Mutating a nanobody against a phage-related protein from Enterobacterales

The target was a phage-related protein from Enterobacterales: MVIKDIDWRGSSLKDLRDFPTDARKRAGYELEQIQHGLPPTQWKSVSDWGAGVVEIKLDVFAGTFRVIYLAKFDEAIYILHCFAKKKQQTSPKDISIIKSRYAQIVRERHRRENEKGCY

The starting nanobody, numbered sequentially rather than by an antibody scheme, was: EVQLVESGGGLVQPGRSLTLSCAASGFTIGNNLSTWYRQAPGKQRELVAFIEGSRINYADSVKGRFTISRDNAKNSIYLQMNSLRPEDTALYYCAAAGRVSPGSNEYKLYWGQGTQVTVSS

The predicted pose of the binder on its target:
């Protein structure tokens, strides 16, 4: 069984570490499942923010939290953003962060492929 | 109403075979992840096998003896259990991913109630 590594983008690891203890423990469980190729307990497909982007729903006693990840590429599970959800709709700021980090990954992968093909 | 119903459990002698079935209603399994788990009395829940699309995986303890499969026409998943041993005695239950509601892009992992398998002489 191959276990995928986690690639934390921007401040995503720090943001997760700032979650209340129950949310942080729950996020750890869900990420371990995803590393083994299993689904999280509850998730939402949010392809409008990037092809293959998924939102983990973390509803715990301390509040409502979200972890946004991308697992379609073989090299890693990319964590794009971790945040507390204060309203029913995801804020424009959070969406902008997610889209920006998604675009950075795609550009990095394209640059890497172009460098391999320069010869 | 979303339901997952396991069947096919029972009391069997060591070395025999059983086929477990898990039928879904209220949602379509399709290519979404489906999983068999088992739990023996006083022990932690253990992953047995999963299938997602063409991707299949088994716990080491059942590899070569158990086979997971899916029949989309019957909206069901199966666990063929061969060469059963007393240590396979457990409550077996399935889990399958599905949409929270029709048309939603939100998914949840749904669980069955389980079917008992007892391997004893």

All structures and changes in binding described here were predicted by computation, and none was measured.

The first candidate, K108R in CDR3, showed no real change in predicted affinity. The binder's Lys108 had only grazed target Thr41, Gln42 and Trp43, whereas arginine lay against Gln42 and hydrogen-bonded to it. Meanwhile, binder Arg55 lost its hydrogen bond to the backbone of target Gly37, perhaps cancelling the benefit. The starting design remained the reference, the best design so far and the basis for the next candidate.

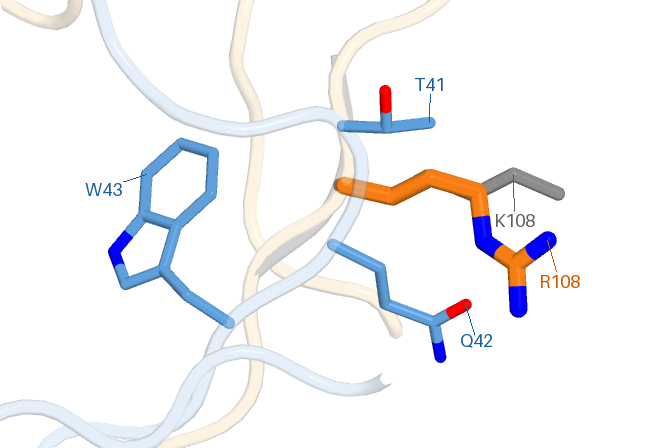
K108R beside target Thr41, Gln42 and Trp43, with the old side chain gray, the new one orange and target residues blue. Only one of the repeated predictions is pictured each time, with dashes for its possible hydrogen bonds; a bond that most other predictions lack is treated as absent in the text.

In simulations of the complex, E106M was predicted to bind less favorably than the reference. Glu106 in CDR3 had formed a salt bridge with target Lys57 and a hydrogen bond with target Gln42. The mutant could not be placed reliably, plausibly because the uncharged, largely nonpolar methionine could replace neither interaction.

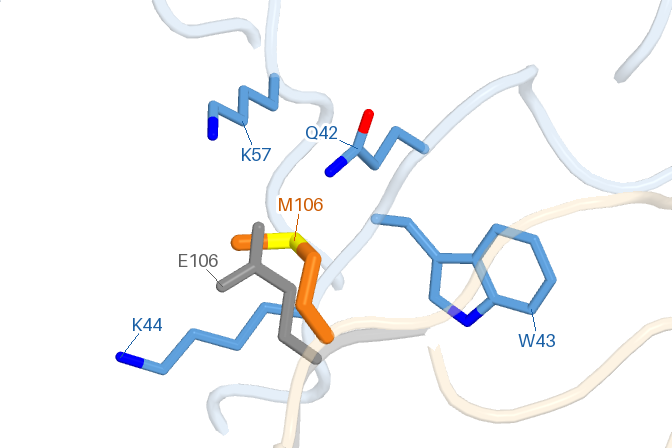
E106M among target Gln42, Trp43, Lys44 and Lys57.

Per the model, combining I29V, N57K, G103D and L109I probably impaired recognition of the target. Binder Ile29 and Gly103 had made no consistent contact, Asn57 had brushed target Met1, and Leu109 had shared a backbone hydrogen bond with target Thr41. With mutations across all three CDRs and no dependable structure, the cause stayed unresolved.

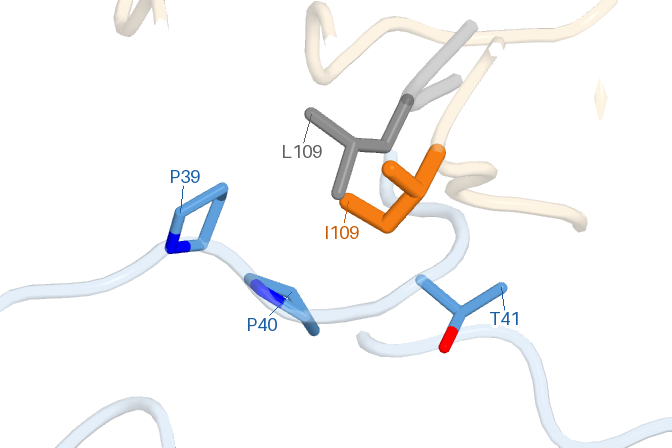
L109I overlaid on the reference pose, near target Pro39, Pro40 and Thr41.

With E106R, predicted engagement with the target faded. The mutation put a positive charge where the binder's glutamate had paired with target Lys57, itself positive. No trustworthy arrangement emerged. Repulsion may have contributed, although the methionine result suggested that losing the polar contacts was damaging enough.

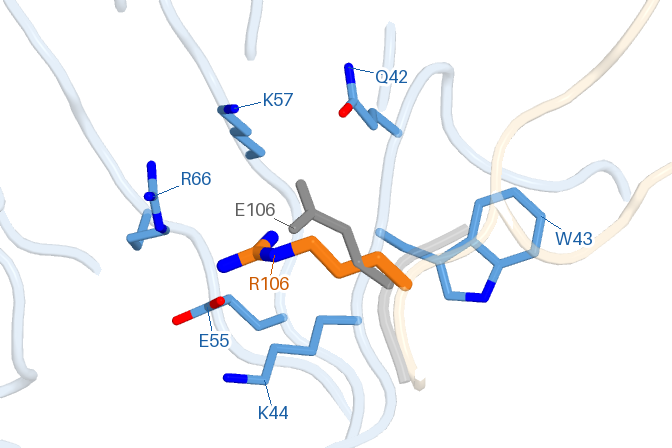
E106R with nearby target residues, including Gln42, Lys44, Glu55 and Lys57.

Candidate L33F, assessed against the target, gave a gain in predicted affinity. Leu33 in CDR1 had rested against target Leu38 and Pro39, and phenylalanine kept the same partners. Its broad, flat ring presumably covered this nonpolar stretch of loop more fully. The L33F design became the reference.

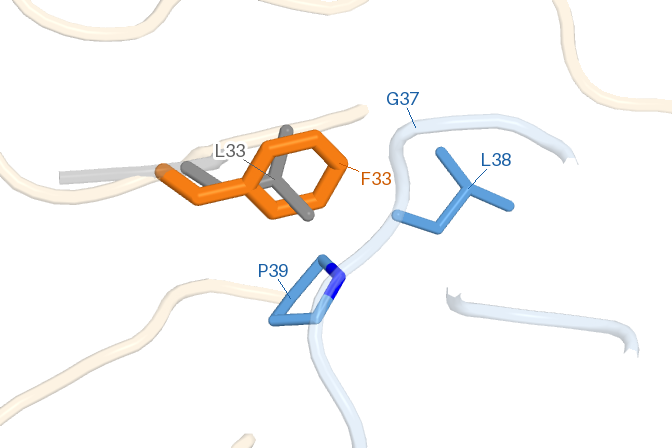
L33F beside target Gly37, Leu38 and Pro39.

The K108N variant was predicted to bind about as favorably as the new reference. Binder Lys108 had leaned on target Gln42, and asparagine hydrogen-bonded to it instead, while binder Glu106 lost its own bond to that glutamine. This looked like an even trade, and the mutation was not kept.

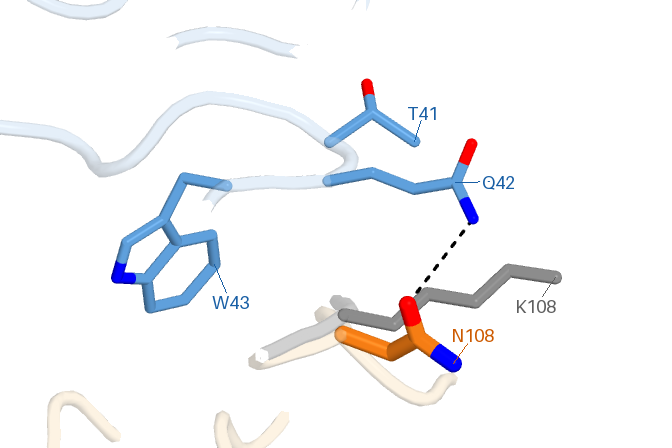
K108N near target Thr41, Gln42 and Trp43.

The CDR3 combination A97V, E106Q, Y107F and K108Y probably left recognition intact, according to the model. Binder residue 97 switched from target Trp43 to Pro39. Gln106 gave up the salt bridge but hydrogen-bonded to target Lys57, Phe107 preserved the backbone bond and packing with target Trp43, and Tyr108 lay against target Thr41 and Gln42. Gains and losses could have offset one another here, and the reference stayed as it was.

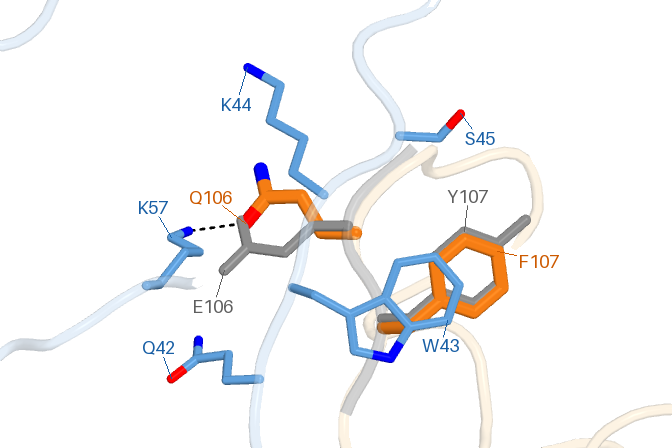
E106Q and Y107F with target Gln42 through Ser45 and Lys57.

With F50V in CDR2, modelled engagement remained steady. Binder Phe50 had touched target Leu38, while the smaller valine only skimmed target Met1. The ring's contact therefore seemed dispensable in this background, but removing it offered no advantage, and Phe50 stayed.

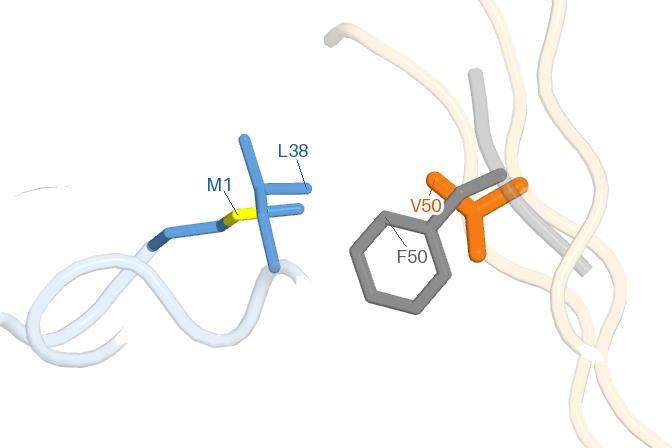
F50V with target Met1 and Leu38.

The candidate carrying F33I, N105S, K108I and L109N showed a large loss in predicted affinity. The original binder residues had spanned the site: Phe33 on target Leu38 and Pro39, Asn105 on Lys44 and Ser45, Lys108 on Gln42, and Leu109 on Pro39 and Thr41. The mutant had no reliable placement. Disturbing both nonpolar contacts with target Pro39 was one possible reason, but no single mutation could be blamed.

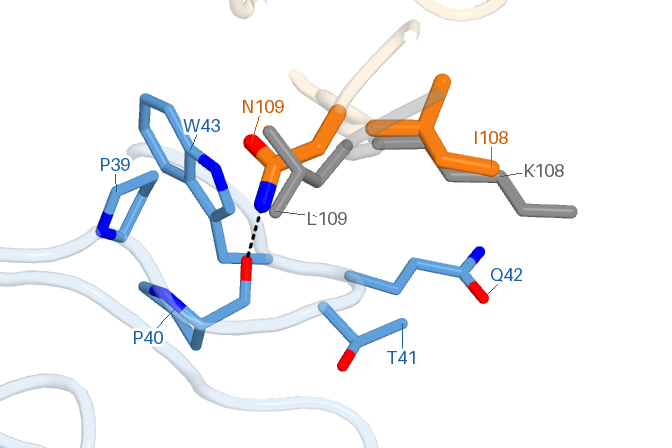
L109N and K108I along target Pro39 through Trp43.

In simulations, the variant with N57S in CDR2 was predicted to bind about as well as the reference. Binder Asn57 had no lasting contact in this background, and serine only just reached target Met1. Binder Leu47 and Phe50 also settled against Met1, but these additions brought no evident benefit, and the mutation was set aside.

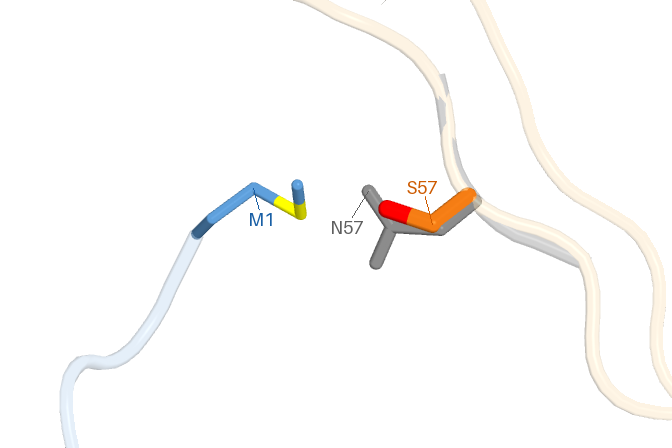
N57S near target Met1.

Per the model, T35L, S54G, Y107K and K108R together probably enhanced recognition. In CDR1, Leu35 reached target Pro39, where threonine had made no steady contact, while binder residue 54 stayed out of the interface. Lys107 retained tyrosine's backbone bond and packing with target Trp43, and Arg108 still rested on target Gln42. Binder Glu106 shifted its packing from target Lys57 to Gln42, and binder Asn105 lost its backbone-to-backbone bond with target Ser45. The new nonpolar contact at Pro39 was a plausible contributor, though this candidate did not isolate it. All four mutations entered the reference.

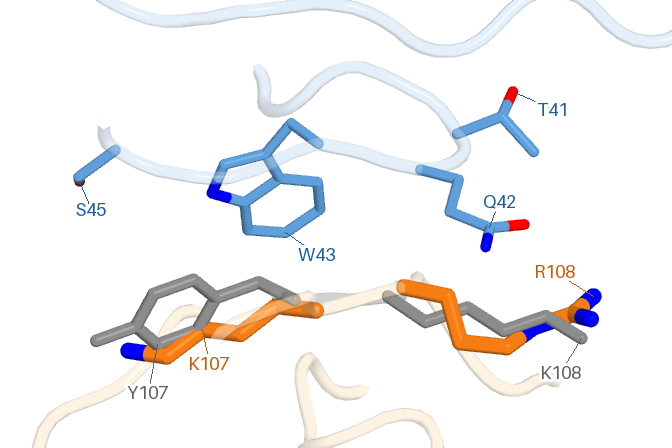
Y107K and K108R beside target Thr41, Gln42, Trp43 and Ser45.

The A97R variant's predicted engagement fell sharply. Binder Ala97 had held its small methyl group against target Trp43, and with arginine no convincing complex formed. A long, charged side chain probably could not be accommodated against that nonpolar surface.

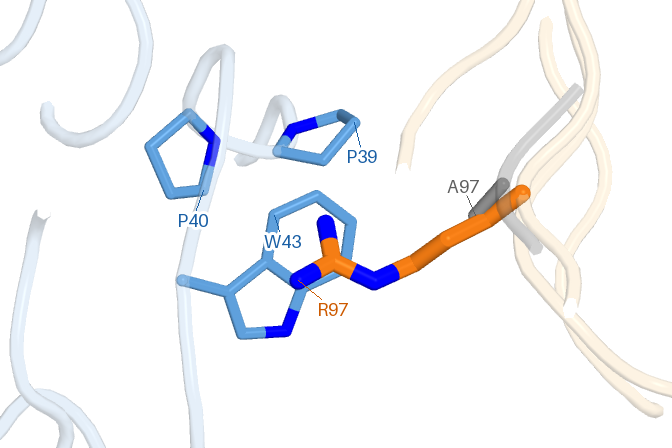
A97R overlaid on the reference pose, near target Pro39, Pro40 and Trp43.

F33I on its own produced a large loss in computed affinity. Binder Phe33 had covered target Gly37, Leu38 and Pro39, whereas isoleucine reached only Pro39. Together with the earlier leucine comparison, this suggested that being hydrophobic was not enough here, and that the ring's breadth mattered.

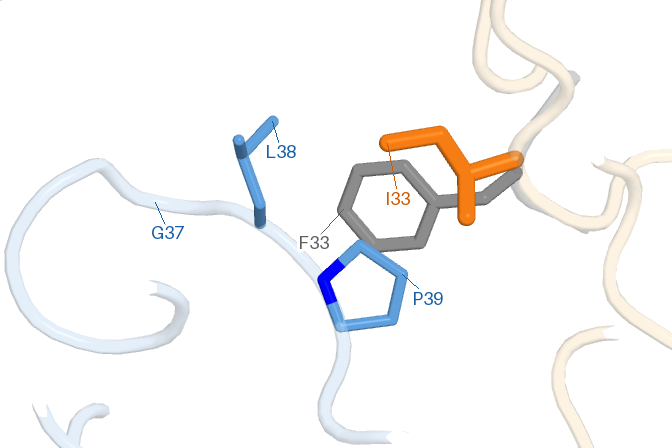
F33I against target Gly37, Leu38 and Pro39.

The L35I variant's predicted binding was less favorable than that of the reference. The binder's isoleucine lost leucine's contact with target Pro39 and merely grazed Leu38, and a new hydrogen bond from binder Arg108 to target Gln42 did not compensate. Since these side chains are isomers, shape was the likely explanation: leucine branches farther from the backbone, carrying its bulk outward.

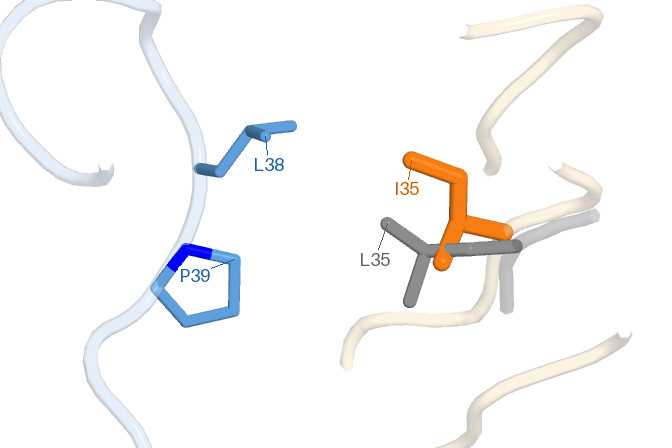
L35I beside target Leu38 and Pro39.

The model indicated that F33L, L35K, N57D and R108Y together severely impaired recognition. These mutations removed the binder's ring from target Gly37 through Pro39, introduced charges beside target Pro39 and Met1, and replaced a partner of target Gln42. The resulting complex was too uncertain to read. Poorer coverage of Pro39 would fit the single mutations at binder positions 33 and 35.

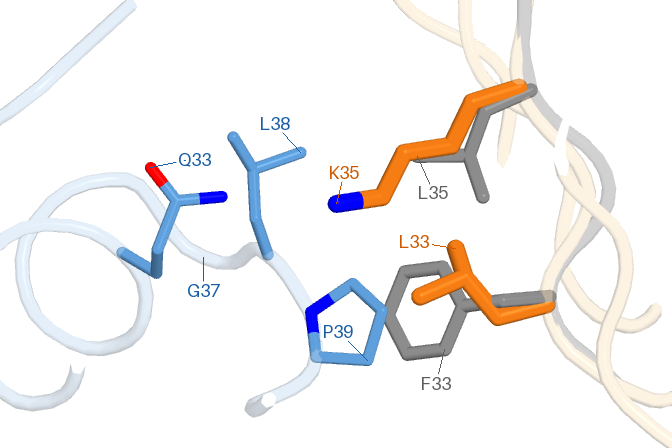
F33L and L35K overlaid on the reference pose, with target Gln33, Gly37, Leu38 and Pro39.

With V100A in CDR3, engagement likely weakened in the model. Binder Val100 had pressed against target Gln42, which alanine scarcely reached, and binder Glu106 also stopped packing there. Valine's two extra carbons may have helped keep the loop snug around that glutamine.

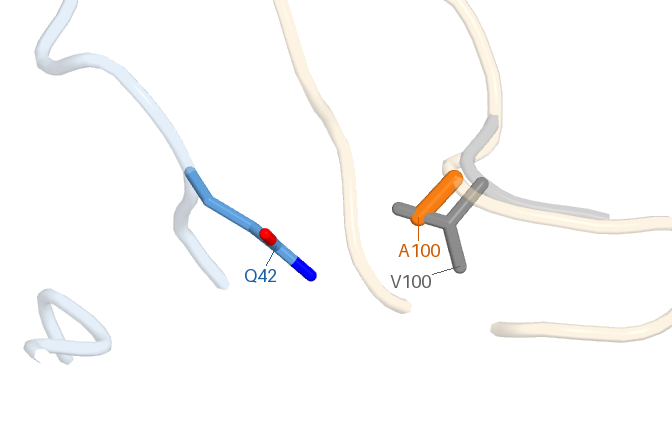
V100A next to target Gln42.

Candidate N57D gave a loss in predicted affinity. In this reference, binder Asn57 lay against target Met1, but aspartate hardly touched it. Binder Leu35 and Phe50 also lost contact with target Pro39 and Leu38, respectively, although binder Asn105 gained packing on target Lys44 and Arg108 a hydrogen bond to target Gln42. The added charge may have nudged the nanobody off the nonpolar patch.

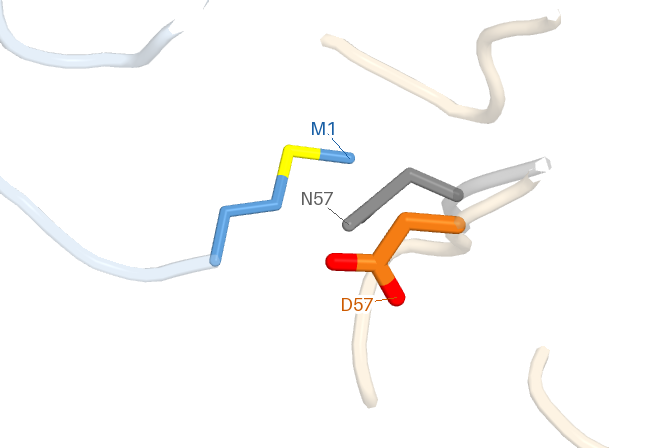
N57D near target Met1.

In simulations, the F50Y, V100A, E106R and L109V candidate was predicted to bind far less favorably than the reference. The replaced binder residues had contacted target Leu38, Gln42, Lys57 and Pro39, respectively, and the mutant's position could not be established. V100A and E106R had each been unfavorable alone and probably contributed, while the roles of the other two remained unknown.

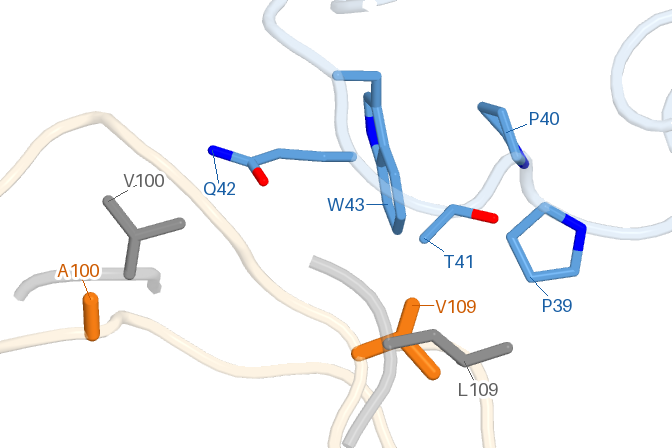
L109V and V100A overlaid on the reference pose, along target Pro39 through Trp43.

Per the model, A97V alone probably enhanced recognition by a large margin. Binder Ala97 had touched only target Trp43, whereas valine bridged Trp43 and Pro39, and binder Arg108 gained a hydrogen bond to target Gln42. A modestly larger nonpolar group apparently filled a space unsuited to arginine. The same mutation had appeared in an earlier neutral combination, where its companions or the different background may have hidden its value. This time it was kept.

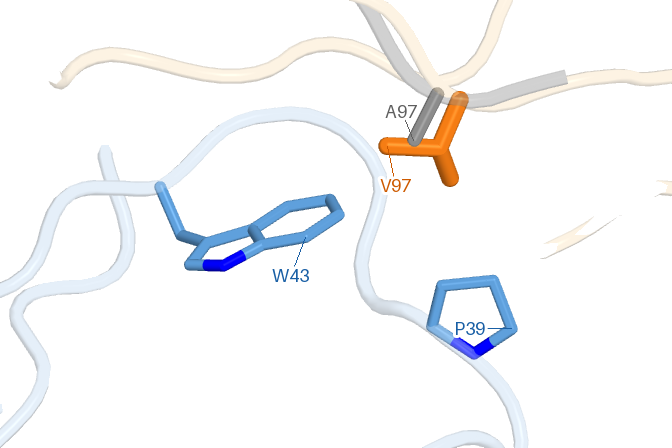
A97V with target Pro39 and Trp43.

That candidate was the best overall, carrying L33F, T35L, S54G, A97V, Y107K and K108R. Its interface was modelled with confidence, and its predicted binding was far better than that of the starting nanobody. Its sequence was: EVQLVESGGGLVQPGRSLTLSCAASGFTIGNNFSLWYRQAPGKQRELVAFIEGGRINYADSVKGRFTISRDNAKNSIYLQMNSLRPEDTALYYCAAVGRVSPGSNEKRLYWGQGTQVTVSS

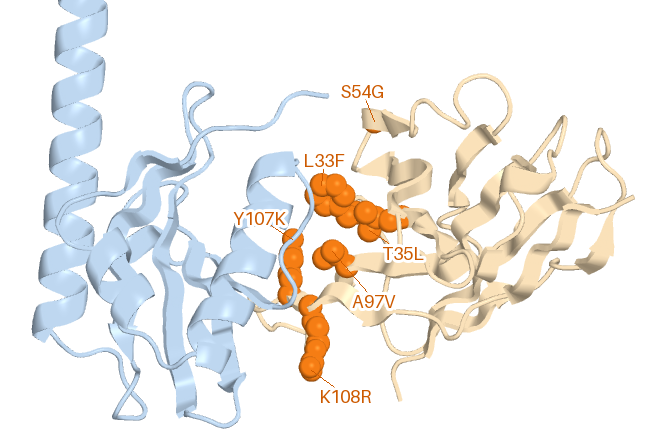
The whole final complex, with the target pale blue, the binder pale orange and side chains that differ from the start as orange spheres.

Taken together, the predictions favored a closely fitted nonpolar surface over target Leu38, Pro39 and Trp43. On the binder, that meant an aromatic ring at 33, leucine at 35 and valine at 97, with Leu109 also covering Pro39. Binder positions 107 and 109 supplied backbone hydrogen bonds to target Trp43 and Thr41, and the bond at 107 persisted with tyrosine, phenylalanine or lysine. The polar side of the site favored Val100 against target Gln42 and a partner for target Lys57 at binder position 106, where glutamate was retained and glutamine was tolerated in one combination. Binder position 108 accepted several side chains, and position 50 tolerated valine.

The binder choices to avoid were isoleucine at 33 or 35, arginine at 97, alanine at 100, aspartate at 57, and methionine or arginine at 106. An extra hydrogen bond to target Gln42 did not rescue predicted binding when packing on target Pro39 was lost.